The target was a DnaJ-like protein from Nonomuraea, possibly a single domain of it: MQRPATPVLDLYGVLGVERAASQDDIKKAYRRLARQLHPDINPSKEAEERFKKVTEAYAVLSDPSQRQLYDVTGRPPKPGRS

The starting antibody Fv, numbered sequentially along each chain, was: VH: QVQLQESGPGLVKPSETLSLTCTVSGGSIISSYNLWGWIRQPPGKGLEWIGSIDYRGNTLYNPSLKSRVTISVDTSKNQFSLKMNSMTAADTAVYYCAREPVTYTVNDGSILFLGFHYWGQGTLVTVSS VL: QSALTQPPSVSGAPGQRVAISCTGSSANIGAGNDVHWYQQLPRTAPKLLIYGNDMRRSGVPDRFSGSQSGTSASLVITGLQPEDEADYFCQSWDNSLGAAVFGTGTKVTVL

Predicted structure:
């Protein structure tokens, strides 16, 4: 797998953590962002879009297997894996 | 903006069943990111969580009350309800409905509770012969 | 049920600082469960002030702040105002009980 194309905010950037972040750091970052961006707390369309990205980033990075695959491929796993 | 309003009888006879409804306006009860809760407060006393429900009907109950409490949701009416059996004088309280934003962790299913951000005005329920 | 214990009352003169403790256990605050704080004026519904340990709800003055350490949490009111006279409740989740738990409540009196 080649390194990823330059898109886009990578998943670590979405959570505002370093690539070397521990699982605990990833969880803390998600909880901080959820407190700020939750749709019922922050109803703007911009926050809604960002919250979806934050939730998706967390789903990948909080799972050690999916995180490892992401680190190698540079691509998030598809939704609904197996 | 979301508003909640409790409705139901203010007087209940001992041993009978309390039935309350909370009507949600200004937003949909259908939301993956909220729990809908019932909380009560005896006059001059503290707050007691009774239970919560999501729009799919999944419930969390205070174990101290679980044997006589049923919470239900009616998404077509944008409402959720409380039934509490076997009422006694100790159940005299102001009953509040409330909305609590939550999120779920994908890999372990744990809940991040963000506090009760919206409350109804409360309804006093007196249990008296 | 006293899973979260608060002092029954605290008082201060206008402009002073008061702190309200919320003492929990390893089953609730000590398990990393967030602490939320509510203000209740007489004959009104509780109003959320602080959620997630230290997040101020929109419209809450910055003289209110929250913190958490170990198994305890604290709500601090600086620059105490007459309108701050109210009951204050902390709240968290208790893993052992499987329940949301509220603190015993603190009456703040402004002298």
């Amino acid at each position: 797998m080649q390194r990823p194309a330059t898109p886009v905010l990578d998943l670590y950037g979405v959570l505002g953590v370093e690539r070397a972040a521990s699982q605990d750091d990833i969880k803390k970052a998600y909880r901080r962002l959820a407190r700020q961006l939750h749709p019922d707390i922050n109803p703007s369309k911009e926050a809604e879009e960002r919250f979806k990205k934050v939730t998706e980033a967390y789903a990948v990075l909080s799972d050690p297997s999916q995180r490892q695959l992401y680190d190698v491929t540079g691509r998030p796993p598809k939704p609904g894996r197996s | 903006q979301v508003q909640l309003q409790e409705s139901g009888p203010g007087l209940v006879k001992p041993s009978e069943t309390l039935s309350l409804t909370c009507t949600v306006s200004g937003g949909s009860i259908i939301s993956s990111y909220n729990l809908w809760g019932w909380i009560r407060q005896p006059p001059g006393k503290g707050l007691e969580w009774i239970g919560s429900i999501d729009y799919r009907g999944n419930t969390l109950y205070n174990p101290s009350l679980k044997s006589r409490v049923t919470i239900s949701v009616d998404t077509s009416k944008n409402q959720f309800s409380l039934k509490m059996n076997s009422m006694t004088a100790a159940d005299t309280a102001v009953y509040y409905c409330a909305r609590e934003p939550v999120t779920y962790t994908v890999n372990d299913g744990s809940i991040l509770f963000l506090g009760f951000h919206y409350w109804g005005q409360g309804t006093l329920v007196t249990v008296s012969s | 049920q006293s899973a979260l214990t608060q002092p029954p009352s605290v008082s201060g003169a206008p402009g002073q600082r008061v702190a309200i403790s919320c003492t929990g256990s390893s089953a609730n605050i000590g398990a990393g469960n967030d602490v939320h704080w509510y203000q209740q004026l007489p004959r009104t519904a509780p109003k959320l002030l602080i959620y997630g340990n230290d997040m101020r709800r929109s419209g809450v003055p910055d003289r209110f702040s929250g913190s958490q350490s170990g198994t305890s949490a604290s709500l601090v009111i600086t620059g105490l105002q007459p309108e701050d006279e109210a009951d204050y409740f902390c709240q968290s989740w208790d893993n052992s009980l499987g329940a949301a738990v509220f603190g015993t409540g603190t009456k703040v009196t402004v002298l």

All structures and effects on binding described here were computed, and none was observed in an experiment.

## Round 1: VH position 103

VH p.Thr103Glu, in CDR-H3, was computed to be favorable and became the baseline. Threonine had hydrogen-bonded to target Tyr30 and packed against target Tyr30 and Phe51, and glutamate did the same, so the local contacts did not explain the gain.

Elsewhere, VH Val106 came to rest on target Tyr58, and VH Tyr33 traded target Phe51 for Pro39. Target Arg31 lost its hydrogen bond to the VL Gly32 backbone and its salt bridge to VL Asp34. The longer side chain may have slightly reseated the antibody.

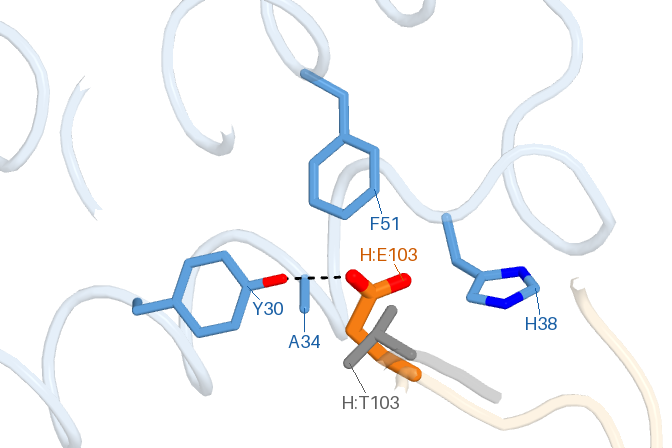
VH p.Thr103Glu is shown with the old side chain in gray, the new one in orange, and target Tyr30, Ala34, His38 and Phe51 in blue. In every panel, a dashed line is a polar contact in that particular model; the description keeps to bonds found in a majority of the models.

## Round 2: VH positions 101 and 114

Together, VH p.Pro101Gln and VH p.Leu114Val were computed to be strongly unfavorable, and the baseline stood. In CDR-H3, Pro101 had lain against target Asp40, while Leu114 had nestled among target Arg35, His38 and Ile41. The variant could not be placed reliably on the target. Glutamine could have loosened the loop and valine could have fallen short of leucine's partners, but their effects could not be separated.

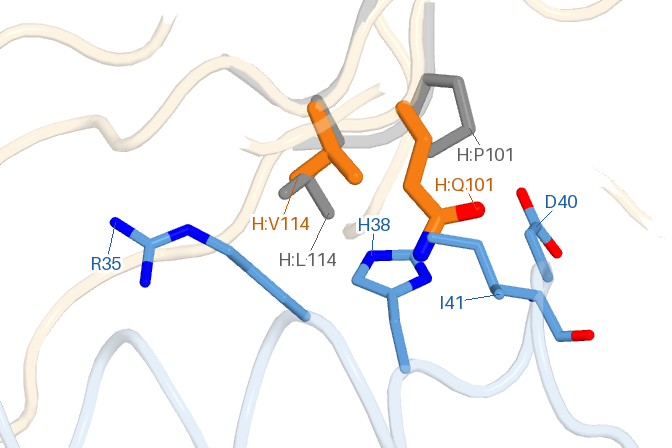
VH p.Pro101Gln and VH p.Leu114Val are overlaid on the earlier design's pose, near target Arg35, His38, Asp40 and Ile41.

## Round 3: VH position 101

On its own, VH p.Pro101Ile was computed to be highly unfavorable and was dropped. Proline's contact with target Asp40 gave way to a complex with no dependable geometry. Since isoleucine is also nonpolar, hydrophobicity alone seemed insufficient. Proline's compact ring and restricted backbone may have shaped this part of CDR-H3, which would also fit the glutamine variant.

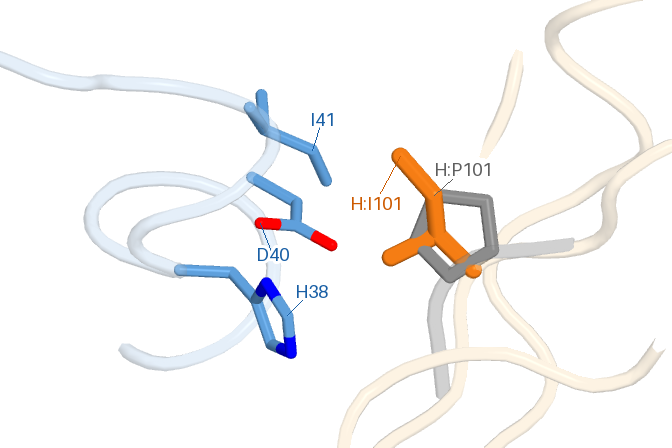
VH p.Pro101Ile is shown beside target His38, Asp40 and Ile41.

## Round 4: VH position 103

The swap VH p.Glu103Leu was computed to be about neutral, so glutamate stayed. Leucine gave up the hydrogen bond to target Tyr30 but still packed against that ring and target Phe51. This suggested that neither the charge nor the hydrogen bond was essential, and that a nonpolar side chain could serve this aromatic patch about as well.

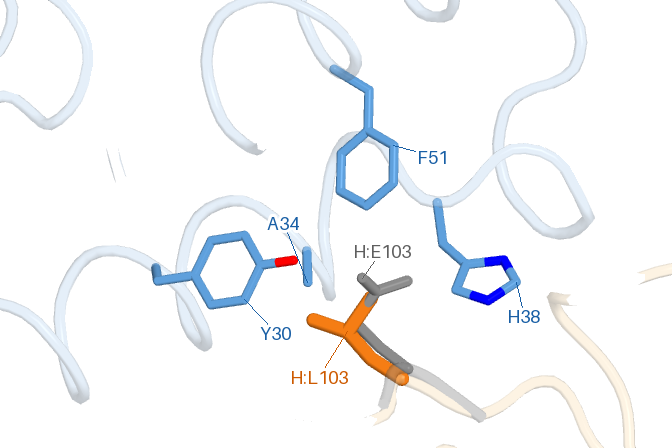
VH p.Glu103Leu is drawn with target Tyr30, Ala34, His38 and Phe51.

## Round 5: VH position 112

A large unfavorable effect was computed for VH p.Leu112Val, which was not kept. This CDR-H3 leucine had leaned on target Arg31, a residue whose chain offers nonpolar surface below its charged tip. With valine, the binding arrangement became uncertain. Being shorter and branched next to the backbone, valine may have missed the arginine or disturbed the loop.

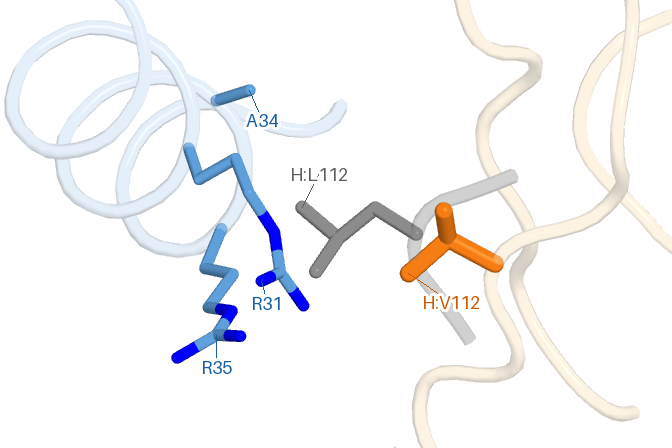
VH p.Leu112Val appears next to target Arg31, Ala34 and Arg35.

## Round 6: VH position 110

VH p.Ser110Lys was computed to be very unfavorable, leaving the baseline unchanged. The serine, in CDR-H3, had formed a hydrogen bond with target Arg31, whereas the lysine variant had no trustworthy placement. A plausible reason was that a small hydrogen-bond acceptor had been replaced by a long, positive side chain facing a helix already carrying positive charge.

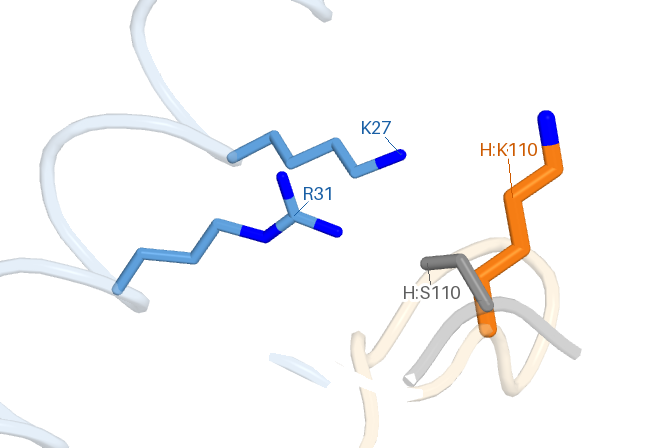
VH p.Ser110Lys is superimposed on the earlier design's pose, with target Lys27 and Arg31.

## Round 7: VH position 99

At the base of CDR-H3, VH p.Arg99Tyr was computed to be sharply unfavorable and was set aside. Arginine had made a salt bridge with Asp40 in the target's loop. Tyrosine can donate a hydrogen bond but cannot balance that negative charge, and the modelled complex became unreliable. The charge pair was probably an anchor, although the ring may also have fitted poorly.

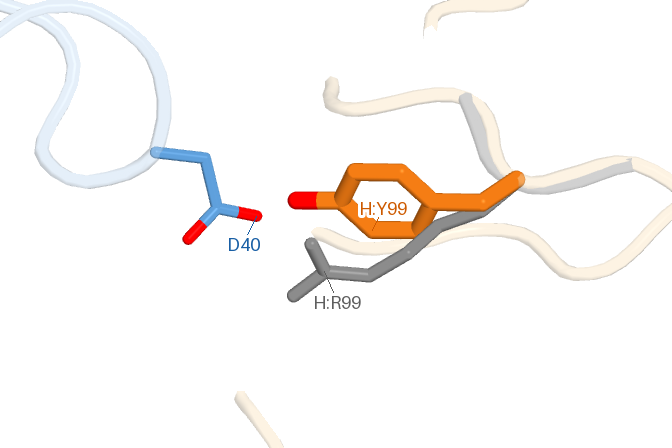
VH p.Arg99Tyr is laid over the earlier design's pose, beside target Asp40.

## Round 8: VH positions 104 and 114

The pairing of VH p.Tyr104Leu with VH p.Leu114Ile was computed to be heavily unfavorable, and neither swap was retained. Tyr104 had only grazed target Tyr30, while Leu114 had sat against target Arg35, His38 and Ile41. No convincing binding geometry emerged. Isoleucine's different branching might have spoiled the fit, or the tyrosine might have supported CDR-H3 from within, so the cause stayed open.

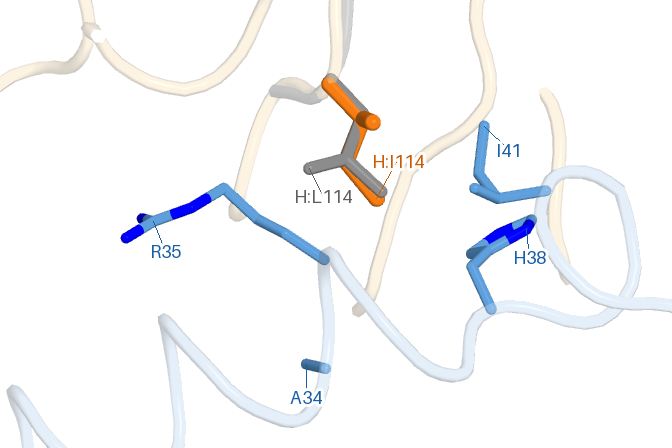
VH p.Leu114Ile, one of this round's swaps, is shown with target Ala34, Arg35, His38 and Ile41.

## Round 9: VL position 34

VL p.Asp34Glu, in CDR-L1, was computed to be strongly unfavorable, and aspartate remained. It had formed a salt bridge with target Arg35, and with glutamate the antibody's position on the target was left in doubt. Because the charge was unchanged, the likely problem was geometry: an extra methylene could have displaced the carboxylate or crowded its neighbors.

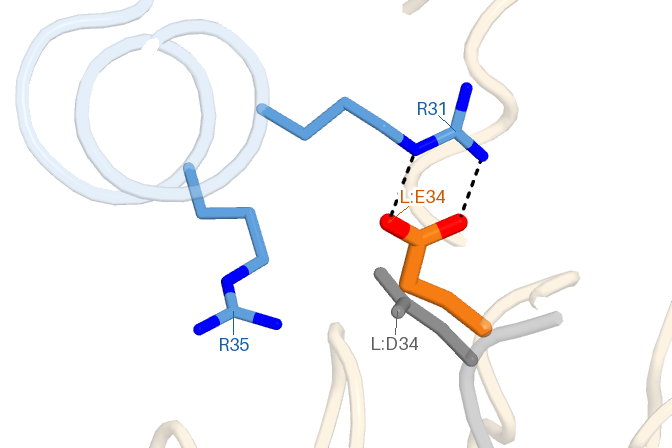
VL p.Asp34Glu is drawn facing target Arg31 and Arg35.

## Round 10: VH position 112 and VL position 52

Combining VH p.Leu112His with VL p.Gly52Ala was computed to be very unfavorable, so the baseline held. Leu112 had rested on target Arg31, and Gly52, in CDR-L2, had only brushed target Arg35. The variant yielded no credible arrangement with the target. Histidine, like valine earlier, may have lacked leucine's fit against the arginine, but alanine could also have strained a spot suited to glycine.

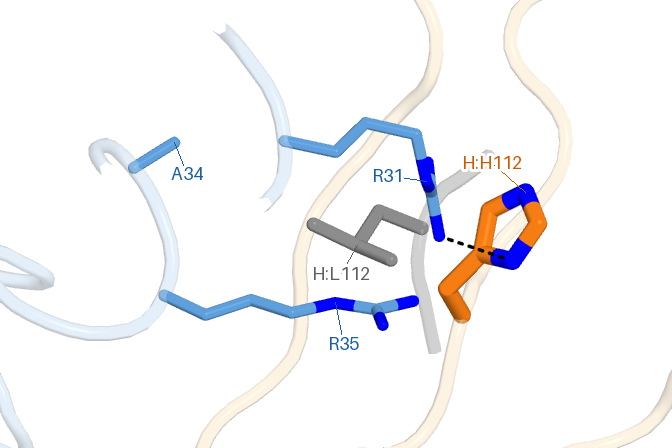
VH p.Leu112His, one of this round's swaps, appears with target Arg31, Ala34 and Arg35.

## Round 11: VH position 114

For VH p.Leu114Phe, the computed effect was unfavorable, and leucine was kept. Phenylalanine preserved the packing on target Arg35, His38 and Ile41 and also reached target Ala34, while the VL Gly32 backbone regained its hydrogen bond to target Arg31. These added contacts did not account for the decline. The rigid ring may have been an awkward fit in a space that matched leucine.

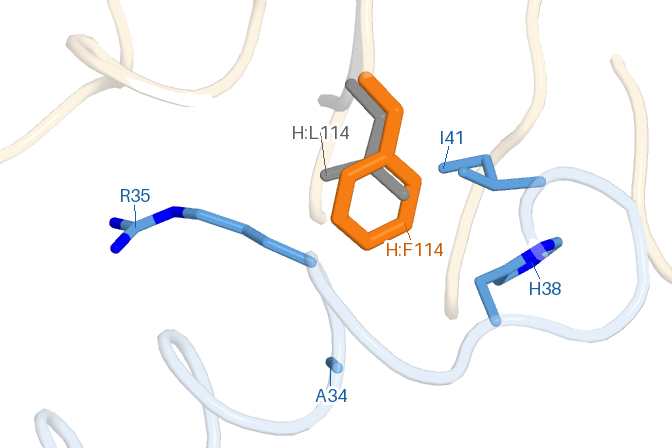
VH p.Leu114Phe is shown among target Ala34, Arg35, His38 and Ile41.

## Round 12: VH positions 103 and 105

Together, VH p.Glu103Val and VH p.Thr105Ile were computed to be strongly favorable, and both entered the baseline. Valine lost glutamate's hydrogen bond to target Tyr30 but kept the packing on Tyr30 and Phe51. Further along CDR-H3, Thr105 had touched only target Tyr58, whereas isoleucine reached Tyr30 as well. Target Arg31 also recovered its hydrogen bond to the VL Gly32 backbone and its salt bridge to VL Asp34.

Covering the target's aromatic rings with nonpolar side chains probably helped, and may have spared the cost of partly burying polar groups. Neither swap was tested alone, so the credit belonged to the pair.

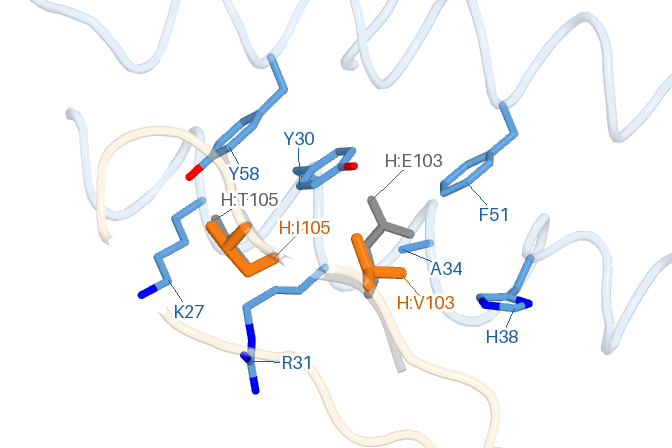
VH p.Glu103Val and VH p.Thr105Ile are drawn with target residues including Tyr30, Phe51 and Tyr58.

## Round 13: VH positions 105 and 108

The combination of VH p.Ile105Pro and VH p.Asp108Glu was computed to be unfavorable and was not carried forward. Ile105 had spanned target Tyr30 and Tyr58, and Asp108, also in CDR-H3, had formed a salt bridge with target Lys27. Neither replacement held a stable contact with the target. Either loss could have mattered, and proline might also have bent the loop enough to move the acidic residue away.

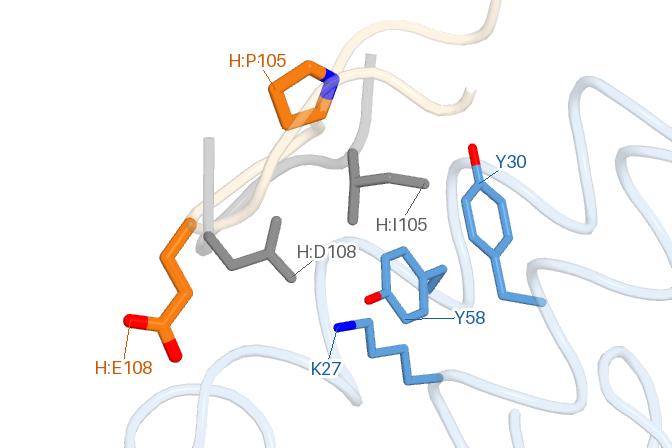
VH p.Ile105Pro and VH p.Asp108Glu are shown near target Lys27, Tyr30 and Tyr58.

## Round 14: VH position 106

VH p.Val106Pro was computed to be favorable and became the baseline. This CDR-H3 valine had packed against target Tyr58 and Ala59, and proline kept both while adding target Tyr30. Proline rings often sit well against aromatic side chains, and the restricted backbone may have steadied the loop in a shape suited to the target.

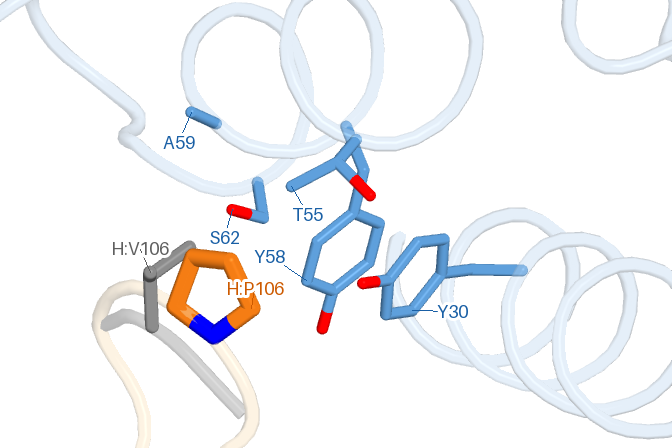
VH p.Val106Pro appears with target Tyr30, Thr55, Tyr58, Ala59 and Ser62.

## Round 15: VH positions 34 and 114

Together, VH p.Asn34Gly and VH p.Leu114Ser were computed to be unfavorable, and the baseline stood. Asn34, in CDR-H1, had hydrogen-bonded to target Asp40, which glycine scarcely reached. Ser114 replaced leucine's packing on target Arg35, His38 and Ile41 with a hydrogen bond to Arg35.

Nearby, VH Pro101 picked up target Ile41, VH Val103 reached Ala34, and VH Leu112 met Arg35, while VL Gly32 lost its backbone hydrogen bond to target Arg31. The new contacts apparently failed to compensate, though the cost could not be assigned to either swap.

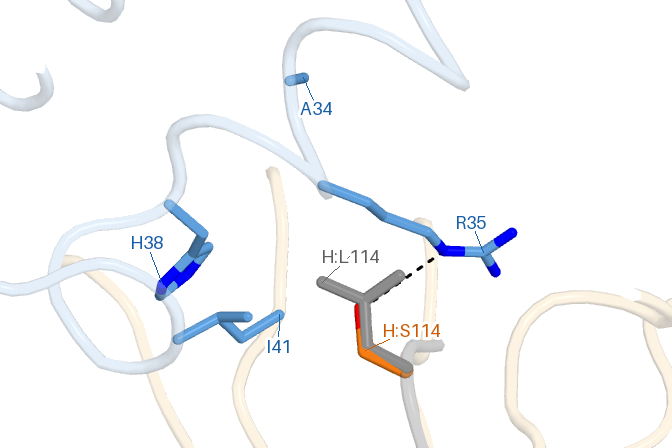
VH p.Leu114Ser, one of this round's swaps, is drawn with target Ala34, Arg35, His38 and Ile41.

## The final design

The best design came from round 14 and differed from the start by VH p.Thr103Val, VH p.Thr105Ile and VH p.Val106Pro. It was computed to be far more favorable than the starting Fv, with a confidently modelled interface.

Its sequence was: VH: QVQLQESGPGLVKPSETLSLTCTVSGGSIISSYNLWGWIRQPPGKGLEWIGSIDYRGNTLYNPSLKSRVTISVDTSKNQFSLKMNSMTAADTAVYYCAREPVVYIPNDGSILFLGFHYWGQGTLVTVSS VL: QSALTQPPSVSGAPGQRVAISCTGSSANIGAGNDVHWYQQLPRTAPKLLIYGNDMRRSGVPDRFSGSQSGTSASLVITGLQPEDEADYFCQSWDNSLGAAVFGTGTKVTVL

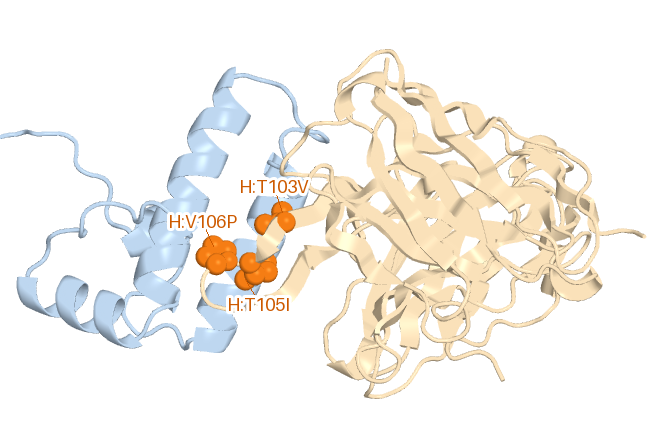
The whole final complex shows the target in pale blue, the binder in pale orange, and side chains that differ from the start as orange spheres.

## What the target wanted

The predictions favored nonpolar cover for the helical patch formed by target Tyr30, Phe51, Tyr58 and Ala59, supplied by VH Val103, Ile105 and Pro106. A hydrogen bond from VH position 103 appeared dispensable.

Around that patch, they favored complementary charges and hydrogen bonds. Target Asp40 paired with VH Arg99 and Asn34, target Arg31 and Arg35 with VL Asp34, and target Lys27 with VH Asp108. Backbone hydrogen bonds from VH Tyr33 and Val102 held target His38, although those positions were never varied. The predictions also favored keeping VH Pro101 against the target's loop, VH Leu112 on target Arg31, and VH Leu114 among target Arg35, His38 and Ile41.

They argued against losing the positive charge at VH 99, adding one at VH 110, lengthening VL Asp34, or replacing VH Pro101 or either leucine, although several of those replacements were tested only in pairs. Even chemically conservative swaps could carry a large predicted cost, suggesting that side-chain length and branching mattered alongside charge and hydrophobicity.